The target is a GntR family transcriptional regulator from Actinomycetes, possibly a single domain of the full protein, and the binder is an antibody Fv.

Target sequence: MIDYRIDRGSGVPAYVQIIEQTERALRMGTLRVGDKLPTAREVVAATAINPNTVLRAYRDLEQAGLVELRRGLGTFVTRSLARPGSEDDSPLRQEVTGWVARARTAGLERADVLALVTAVLDAHDNEQDSGIPGDRDRKKEEDA

Starting Fv: VH: EVQLVESGGGLVQPGGSLRLSCAASGFTLSNYQIHWVRQAPGKGLEWVGLIIPRDGDTIYDPKFQDRATISADNSKNTAYLQMNSLRAEDTAVYYCARERSQRFDYWGQGTLVTVSS VL: DIQMTQSPSSLSASVGDRVTITCRASRDIYDELNWYQQKPGKAPKVLIYYADKLEEGVPSRFSGSGSGTDYTLTISSLQPEDFATYYCLQTLDVPLTFGQGTKVEIK

Predicted complex (target, then binder):
């Protein structure tokens, strides 16, 4: 059963946080087709958020084709977002685990790690999209 | 013509109990969340709790958790609030309200509960 | 619990006046706020939801604004039928909590 956690200090609306945590679990393979999501009451017991916020998130997930409400039975996962390289026991997961340990030893906090990974992804995406030799100068400008 | 009608209020001694009813018409109760809200004479509004009729789940303000029970009978299209161990500070008009899209779009007229020795 | 503080507690105004009522939450509520009107002896009636969305059938002289912790109900030109008590309600967390109310009286 997925365990939702709401960060009220983040500036992100609670229903968005539920959607994002659900999608992350689907991508990592920890939430699988046929799995049941917690009831609105169970989420409220853990987080104290309005049950309508939970139900809004679940309706948005259903509209996206990721879950399905089965009346009287609950809300169930209908589609996976998992890729072979991103699952819990994958070699890439092991490499990231080791890298995170080294990042912590170097003094990087959660925000630093997320910023670094985002910057590297952005640089990689720009390199792939451009296809133009000599793009290093432009990429250096975008690393800010 | 959506309508909610509360009933079951009256005079009760401290320590007593009451069961309030919220009869719904013009809509199917099980398709909406029903909330209970109260208002002491001359005072503001106070949320008591809700029922999610599809699942039967209930959620309460913690100060009522031990002595309030919200329920619904979908065959009668009616929600209920049972209050036990009543105190003088429970004297209030009790409303039921239908929630639609994070607001209370229809309210009943209210029923008065008076707790007095 | 999220505490809601309304200001002012009461005000006196004349027909045609512009009236503003404020509501402050004890933490960011991400526009999860309603405004209600209540006349004596009657149940409340929703005016505004999601901070700035006008409920169907409510006159356009009512508007809501604000974000974060600070929200405002505005009546652009007060009418005789607008003398009432107004409540805000946060709908982010349970328990749902109302402000203490603002009574709008005829001057």
């Amino acid at each position: 059963m997925i365990d939702y956690r709401i960060d009220r200090g983040s500036g992100v609306p609670a229903y968005v946080q539920i959607i994002e945590q659900t999608e992350r679990a689907l991508r990592m393979g920890t939430l699988r087709v046929g799995d049941k999501l917690p009831t609105a009451r169970e989420v409220v017991a853990a987080t104290a958020i309005n049950p309508n916020t939970v139900l809004r998130a679940y309706r948005d997930l259903e509209q996206a084709g990721l879950v399905e409400l089965r009346r009287g039975l609950g809300t169930f996962v209908t589609r996976s977002l998992a890729r072979p390289g991103s699952e819990d026991d994958s070699p890439l997961r092991q490499e990231v685990t080791g890298w995170v340990a080294r990042a912590r030893t170097a003094g990087l906090e959660r925000a630093d790690v997320l910023a670094l990974v985002t910057a590297v992804l952005d640089a990689h995406d720009n390199e792939q999209d451009s296809g133009i030799p000599g793009d290093r100068d432009r990429k250096k400008e975008e690393d800010a | 013509e959506v309508q909610l009608v509360e009933s079951g209020g009256g005079l009760v001694q401290p320590g007593g109990s009451l069961r309030l009813s919220c009869a719904a018409s013009g809509f199917t109760l099980s398709n909406y969340q029903i909330h209970w809200v109260r208002q002491a004479p001359g005072k503001g509004l106070e949320w008591v709790g809700l029922i999610i009729p599809r699942d039967g789940d209930t959620i309460y303000d913690p100060k009522f958790q031990d002595r309030a029970t919200i329920s619904a009978d979908n065959s009668k299209n009616t929600a209920y609030l049972q209050m036990n161990s009543l105190r003088a500070e429970d004297t209030a008009v009790y409303y039921c309200a239908r929630e639609r899209s994070q607001r209370f779009d229809y309210w009943g007229q209210g029923t008065l509960v008076t707790v007095s020795s | 619990d999220i505490q809601m503080t309304q200001s002012p507690s009461s005000l006196s105004a004349s027909v045609g006046d512009r009236v503003t009522i404020t509501c402050r939450a004890s933490r960011d509520i991400y526009d999860e706020l309603n405004w209600y009107q209540q006349k004596p002896g009657k149940a409340p009636k929703v005016l505004i939801y999601y901070a700035d969305k006008l409920e169907e059938g409510v006159p356009s002289r009512f508007s809501g604004s604000g974000s974060g912790t600070d929200y405002t109900l505005t009546i652009s030109s007060l009418q005789p039928e607008d003398f009432a008590t107004y409540y805000c309600l946060q709908t982010l967390d349970v328990p749902l909590t109302f402000g203490q109310g603002t009574k709008v009286e005829i001057k």

Numbering runs sequentially along each chain. The site included a target loop carrying R8 and G11, a helix carrying R41 and V44, and the stretch from A48 to N52 that leads into the next helix. All structures here were modeled, so every effect on binding is a prediction and none was measured. Each variant was made from the best design at that point, called the parent.

## Variant 1

The binder with light-chain R27W+Y30R was predicted to be weaker than the parent. In CDR-L1, R27 had lain against target R8 despite their like charges, while Y30 hydrogen-bonded to the R8 backbone and covered target G11. The variant could not be placed reliably. It may simply have moved the unfavorable positive charge along the loop, but neither substitution was tested alone.

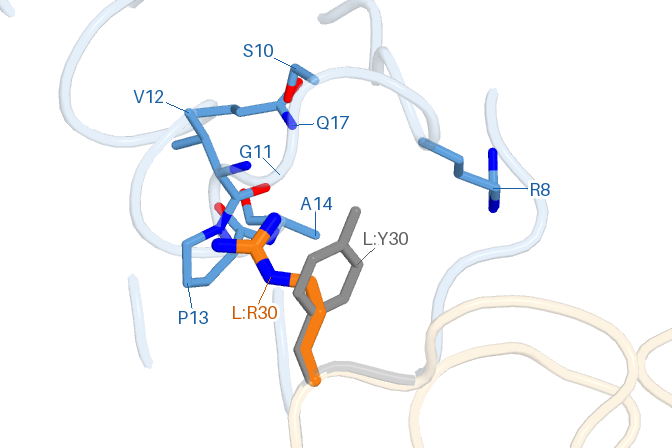
Light-chain Y30R overlaid on the parent's pose near target R8, G11 and V12, with the old side chain gray, the new one orange and target residues blue. These views use one predicted model apiece and draw its polar contacts as dashes; only those that persist from model to model count as bonds in the text.

## Variant 2

My read on heavy-chain N31S + light-chain V94F was a probable loss in predicted affinity. N31, in CDR-H1, had no steady contact. V94, in CDR-L3, had rested against target A48 and shared a backbone hydrogen bond with it. No dependable pose emerged, and I suspect the phenyl ring crowded that close approach, though N31S cannot be excluded.

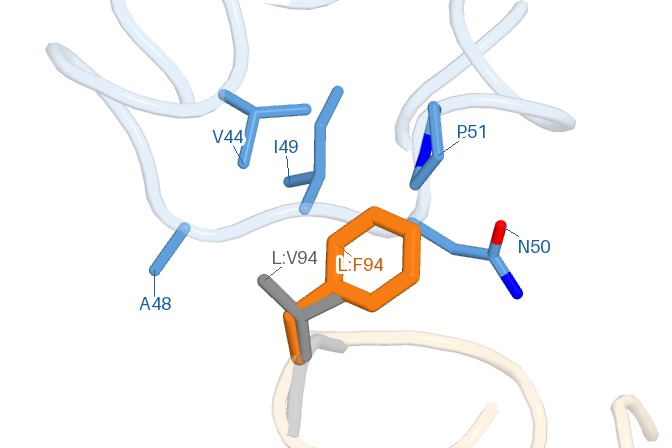
Light-chain V94F overlaid on the parent's pose beside target V44, A48 and I49.

## Variant 3

With heavy-chain E99N + light-chain D93W in place, the target was predicted to be engaged less well. E99, in CDR-H3, had hydrogen-bonded to target N52, and D93, in CDR-L3, had formed a salt bridge with target R8. Both carboxylates were removed, and the pose became uncertain. Either loss could have been responsible.

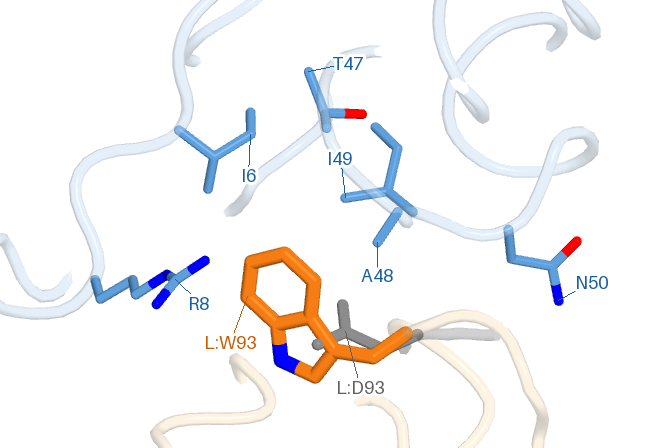
Light-chain D93W with target R8, A48 and I49.

## Variant 4

Light-chain E32Y gave a weaker predicted binder than the parent. This CDR-L1 glutamate had made no steady contact with the target, yet the tyrosine variant had no trustworthy pose. The contacts did not explain the result.

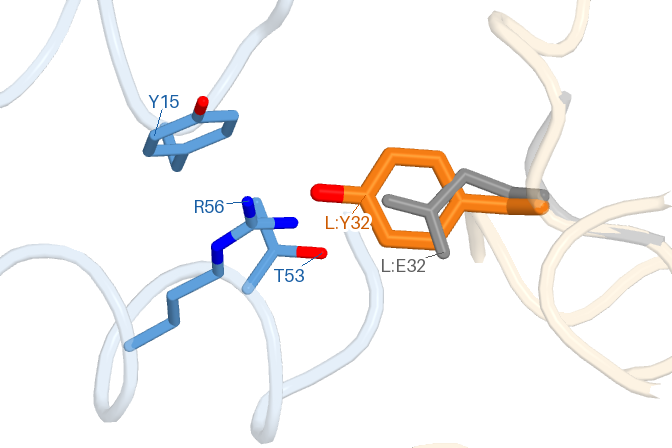
Light-chain E32Y overlaid on the parent's pose near target Y15, T53 and R56.

## Variant 5

I read heavy-chain D57T + light-chain V94S as a likely drop in modeled affinity. D57, in CDR-H2, had lain along target R41 and paired with its charge, which threonine cannot do. Serine at light-chain 94 offered less nonpolar surface to target A48. The model did not settle on a binding mode, and the two effects could not be separated.

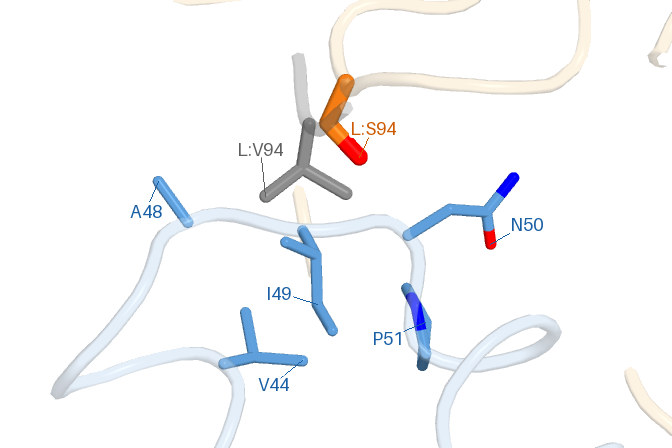
Light-chain V94S with target V44, A48 and I49.

## Variant 6

With heavy-chain I59V + light-chain T91Y, predicted engagement was worse than the parent's. I59, in CDR-H2, had made hydrophobic contact with target V44 and P51, and the backbone of T91, in CDR-L3, had hydrogen-bonded to target N50. The new pose was unreliable. Valine may have fallen short of its partners, or tyrosine may have displaced the light-chain loop.

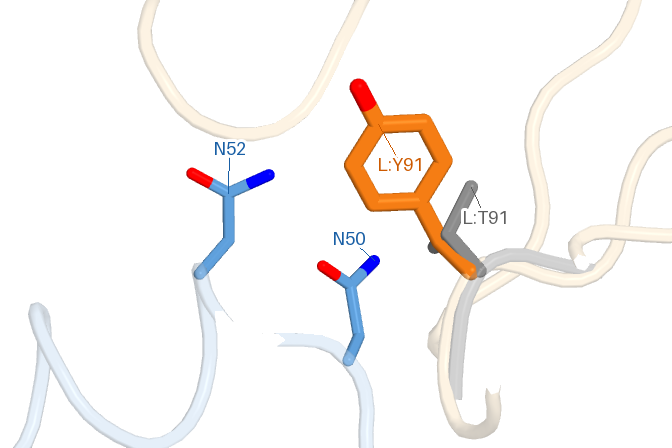
Light-chain T91Y with target N50 and N52.

## Variant 7

The binder with light-chain Y30S was predicted to be stronger and became the parent. Serine gave up the contact with target G11 but kept the hydrogen bond to the target R8 backbone. Elsewhere, light-chain L92 came against R8 and heavy-chain Q33 against target N52. Removing the ring probably let the Fv seat more comfortably.

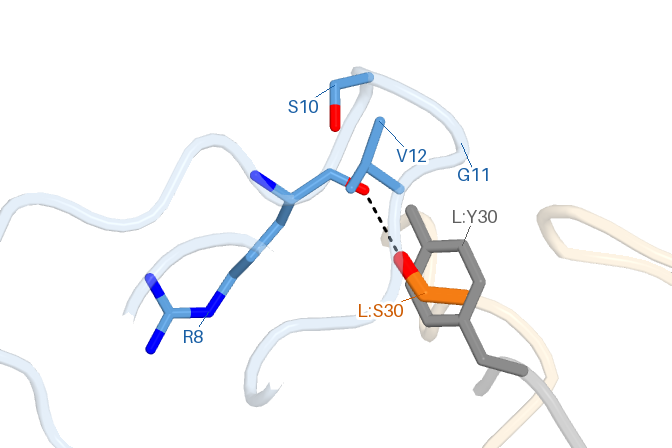
Light-chain Y30S with target R8, G11 and V12.

## Variant 8

For light-chain D28Q+D93W, my read was a large loss in predicted affinity. In the new parent, D28 of CDR-L1 touched target R8 and G9, while D93 bridged to R8 and touched target A48. The variant could not be docked with any certainty. Stripping both acids from around the target arginine was a plausible cause.

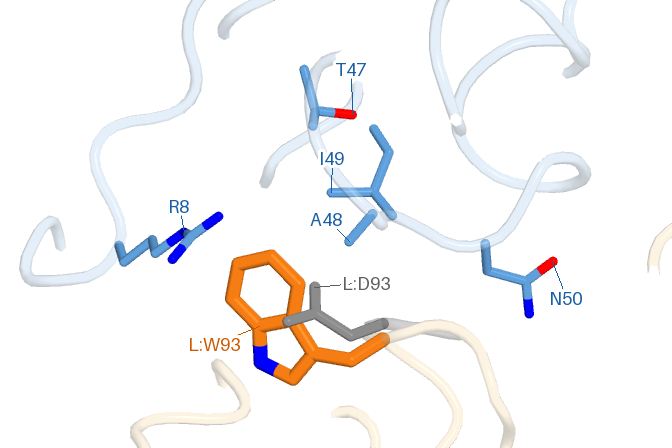
Light-chain D93W with target R8, T47 and A48.

## Variant 9

With light-chain S30I+L92E in place, the target was predicted to be better engaged, and both substitutions were carried forward. Isoleucine traded the hydrogen bond to the target R8 backbone for nonpolar contact with target G11, V12 and P13. E92, in CDR-L3, lost leucine's contact with R8 but kept the backbone hydrogen bond to target N50. It added negative charge near R8, although no salt bridge appeared. Either substitution could have supplied the gain.

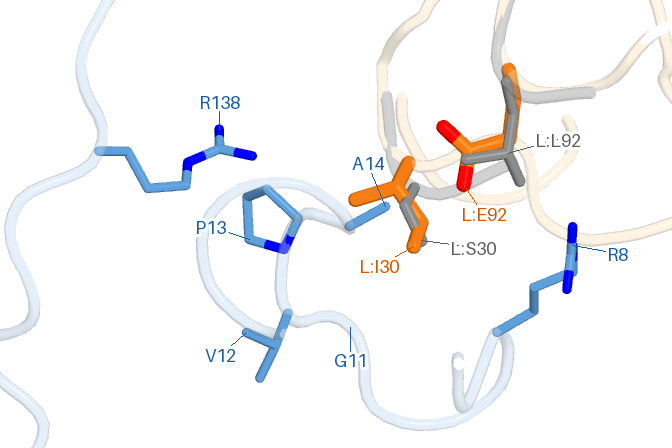
Light-chain S30I+L92E with target R8, G11, V12 and P13.

## Variant 10

Light-chain V94L produced a far weaker predicted binder. Valine had held its backbone hydrogen bond and side-chain contact with target A48, whereas leucine left the pose undetermined. This single substitution preserved hydrophobicity, so shape was probably what mattered. A compact, beta-branched side chain may be needed to hold the two backbones together, which would also fit the phenylalanine and serine variants.

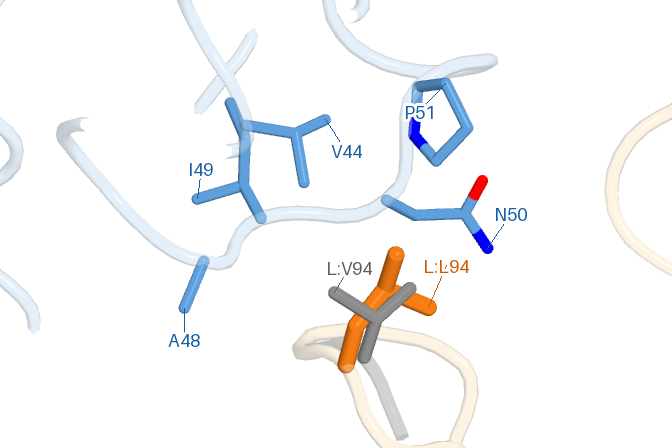
Light-chain V94L with target V44, A48 and I49.

## Variant 11

I took heavy-chain R54N + light-chain I30L as a probable gain in computed affinity, and this variant became the parent. R54, in CDR-H2, had touched target L69, while asparagine made no steady contact. Leucine at light-chain 30 kept target G11 but exchanged V12 and P13 for R8. Meanwhile, heavy-chain Q33 gained hydrogen bonds to target N50 and the N52 backbone, and contact with P51. That closer fit may explain the gain, but I could not assign it to either substitution.

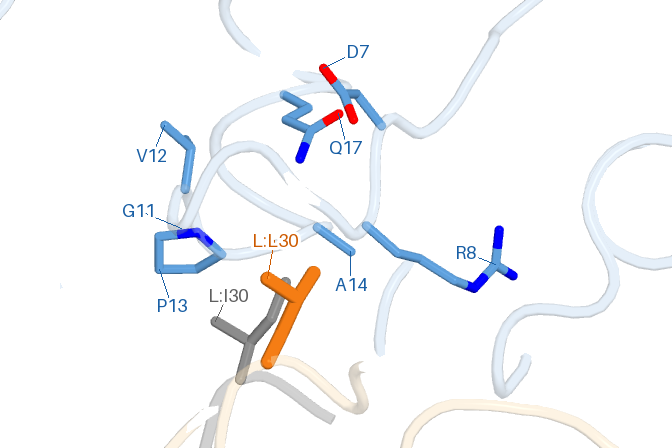
Light-chain I30L with target R8, G11, V12 and P13.

## Variant 12

With light-chain R27Y+D93E, modeled engagement fell below the parent's. Neither residue at position 27 contacted the target steadily. E93 kept the salt bridge to target R8 and the contact with A48, and also lay against R8. However, heavy-chain Q33 lost its newly gained interactions with target N50, P51 and N52. The longer acid may have nudged the Fv out of register, though R27Y could also have contributed.

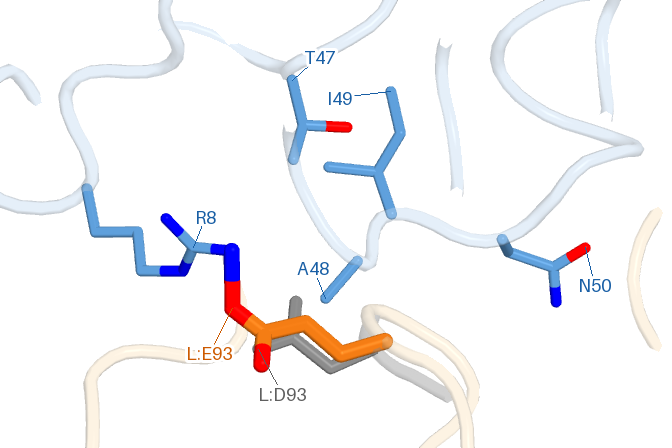
Light-chain D93E with target R8 and A48.

## Variant 13

The binder with heavy-chain R100L was predicted to be comparable to the parent, which was retained. This CDR-H3 arginine had only grazed target A144, and leucine made no steady contact. Heavy-chain Q33 lost its packing against target N52, and heavy-chain E99 its hydrogen bond to target N50, without apparent cost. Position 100 seemed peripheral.

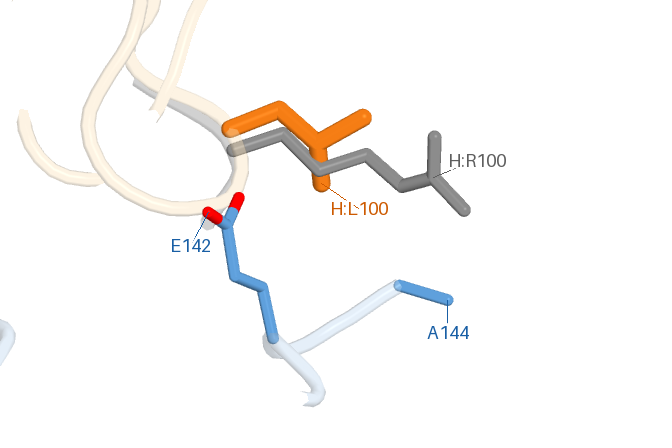
Heavy-chain R100L with target E142 and A144.

## Variant 14

My read on light-chain R27N+L96E was a probable decline in predicted affinity. N27 brushed target R8, and E96, in CDR-L3, turned leucine's marginal contact with target N50 into a hydrogen bond. Heavy-chain Q33, however, lost its own bond to N50, its contact with P51 and its bond to the N52 backbone. Glutamate may have competed for N50 or been costly to bury, but it was not tested alone.

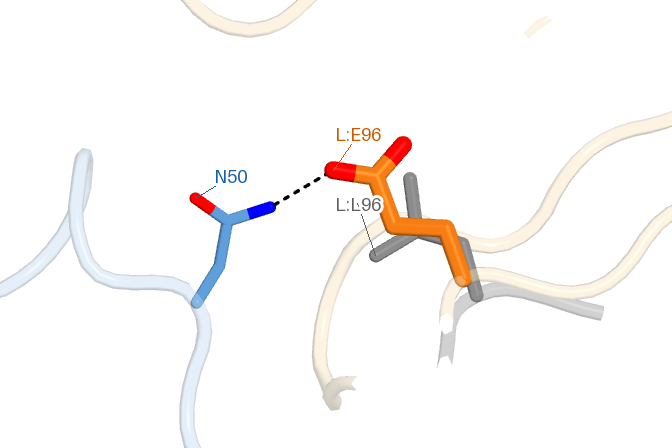
Light-chain L96E with target N50.

## Variant 15

With light-chain D93N+V94S in place, the target was predicted to be engaged far less well. Asparagine removed the charge that had paired with target R8, and serine removed the branched side chain beside target A48. No reliable pose remained. Both effects probably counted, although their shares were unknown.

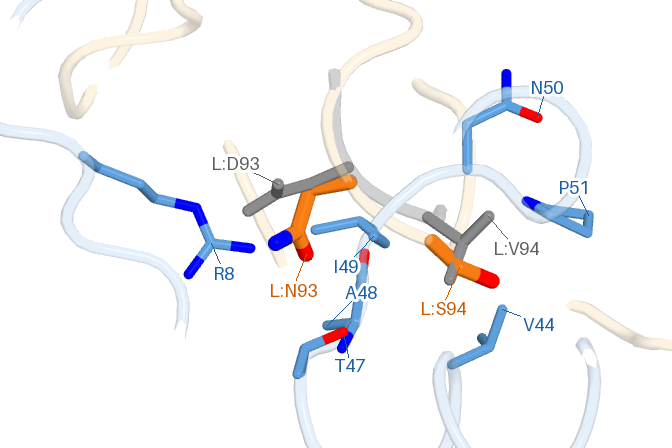
Light-chain D93N+V94S with target R8, V44 and A48.

## Variant 16

Light-chain L30Y gave a weaker predicted binder than the parent. The restored tyrosine touched target R8 and G11, as leucine had, and added a hydrogen bond to the R8 backbone, but the pose shifted. Heavy-chain N31 gained a hydrogen bond to target R71. Heavy-chain Q33 gained one to target N52, while losing its bonds to N50 and the N52 backbone and its contact with P51. As in variant 7, the ring seemed to fit locally at the expense of seating elsewhere.

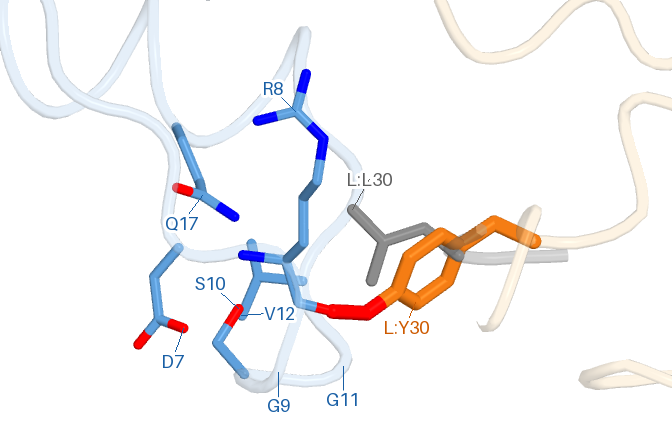
Light-chain L30Y with target R8, G11 and V12.

## What the predictions favored

The best design was variant 11, which differed from the start by heavy-chain R54N and light-chain Y30L+L92E. It was predicted to bind far better than the starting Fv, with a confidently modeled interface.

Final Fv: VH: EVQLVESGGGLVQPGGSLRLSCAASGFTLSNYQIHWVRQAPGKGLEWVGLIIPNDGDTIYDPKFQDRATISADNSKNTAYLQMNSLRAEDTAVYYCARERSQRFDYWGQGTLVTVSS VL: DIQMTQSPSSLSASVGDRVTITCRASRDILDELNWYQQKPGKAPKVLIYYADKLEEGVPSRFSGSGSGTDYTLTISSLQPEDFATYYCLQTEDVPLTFGQGTKVEIK

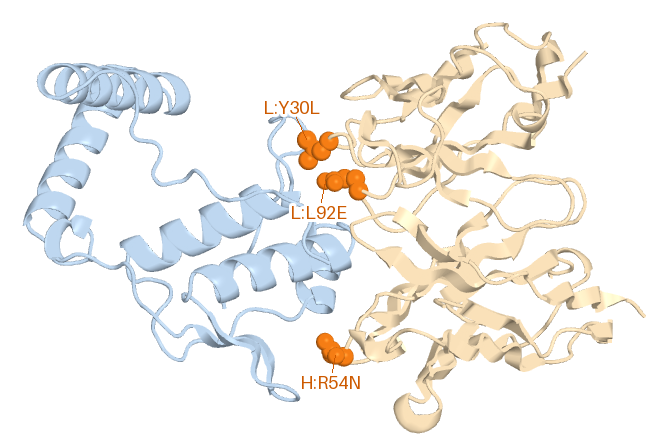
The final complex, with the target pale blue, the binder pale orange and the side chains that differ from the start as orange spheres.

The predictions favored a binder centered on target A48 through N52. Light-chain T91, E92 and V94 bound this stretch through their backbones, and valine was preferred at 94 over leucine, with phenylalanine and serine also faring poorly in paired substitutions. Polar heavy-chain Q33, E99 and Q102 surrounded target N50 and N52. Aliphatic heavy-chain L50, I52 and I59 covered the patch at target V44 and P51, although these heavy-chain positions were probed little or not at all.

On the flanks, the models favored acids facing the target's arginines, with light-chain D93 at R8 and heavy-chain D57 at R41, though neither was substituted alone. Light-chain 30 did better with leucine or serine than with tyrosine. The predictions argued against extra bulk in CDR-L3, against removing those acids, and against gaining a local contact while loosening heavy-chain Q33's hold on target N50 and P51.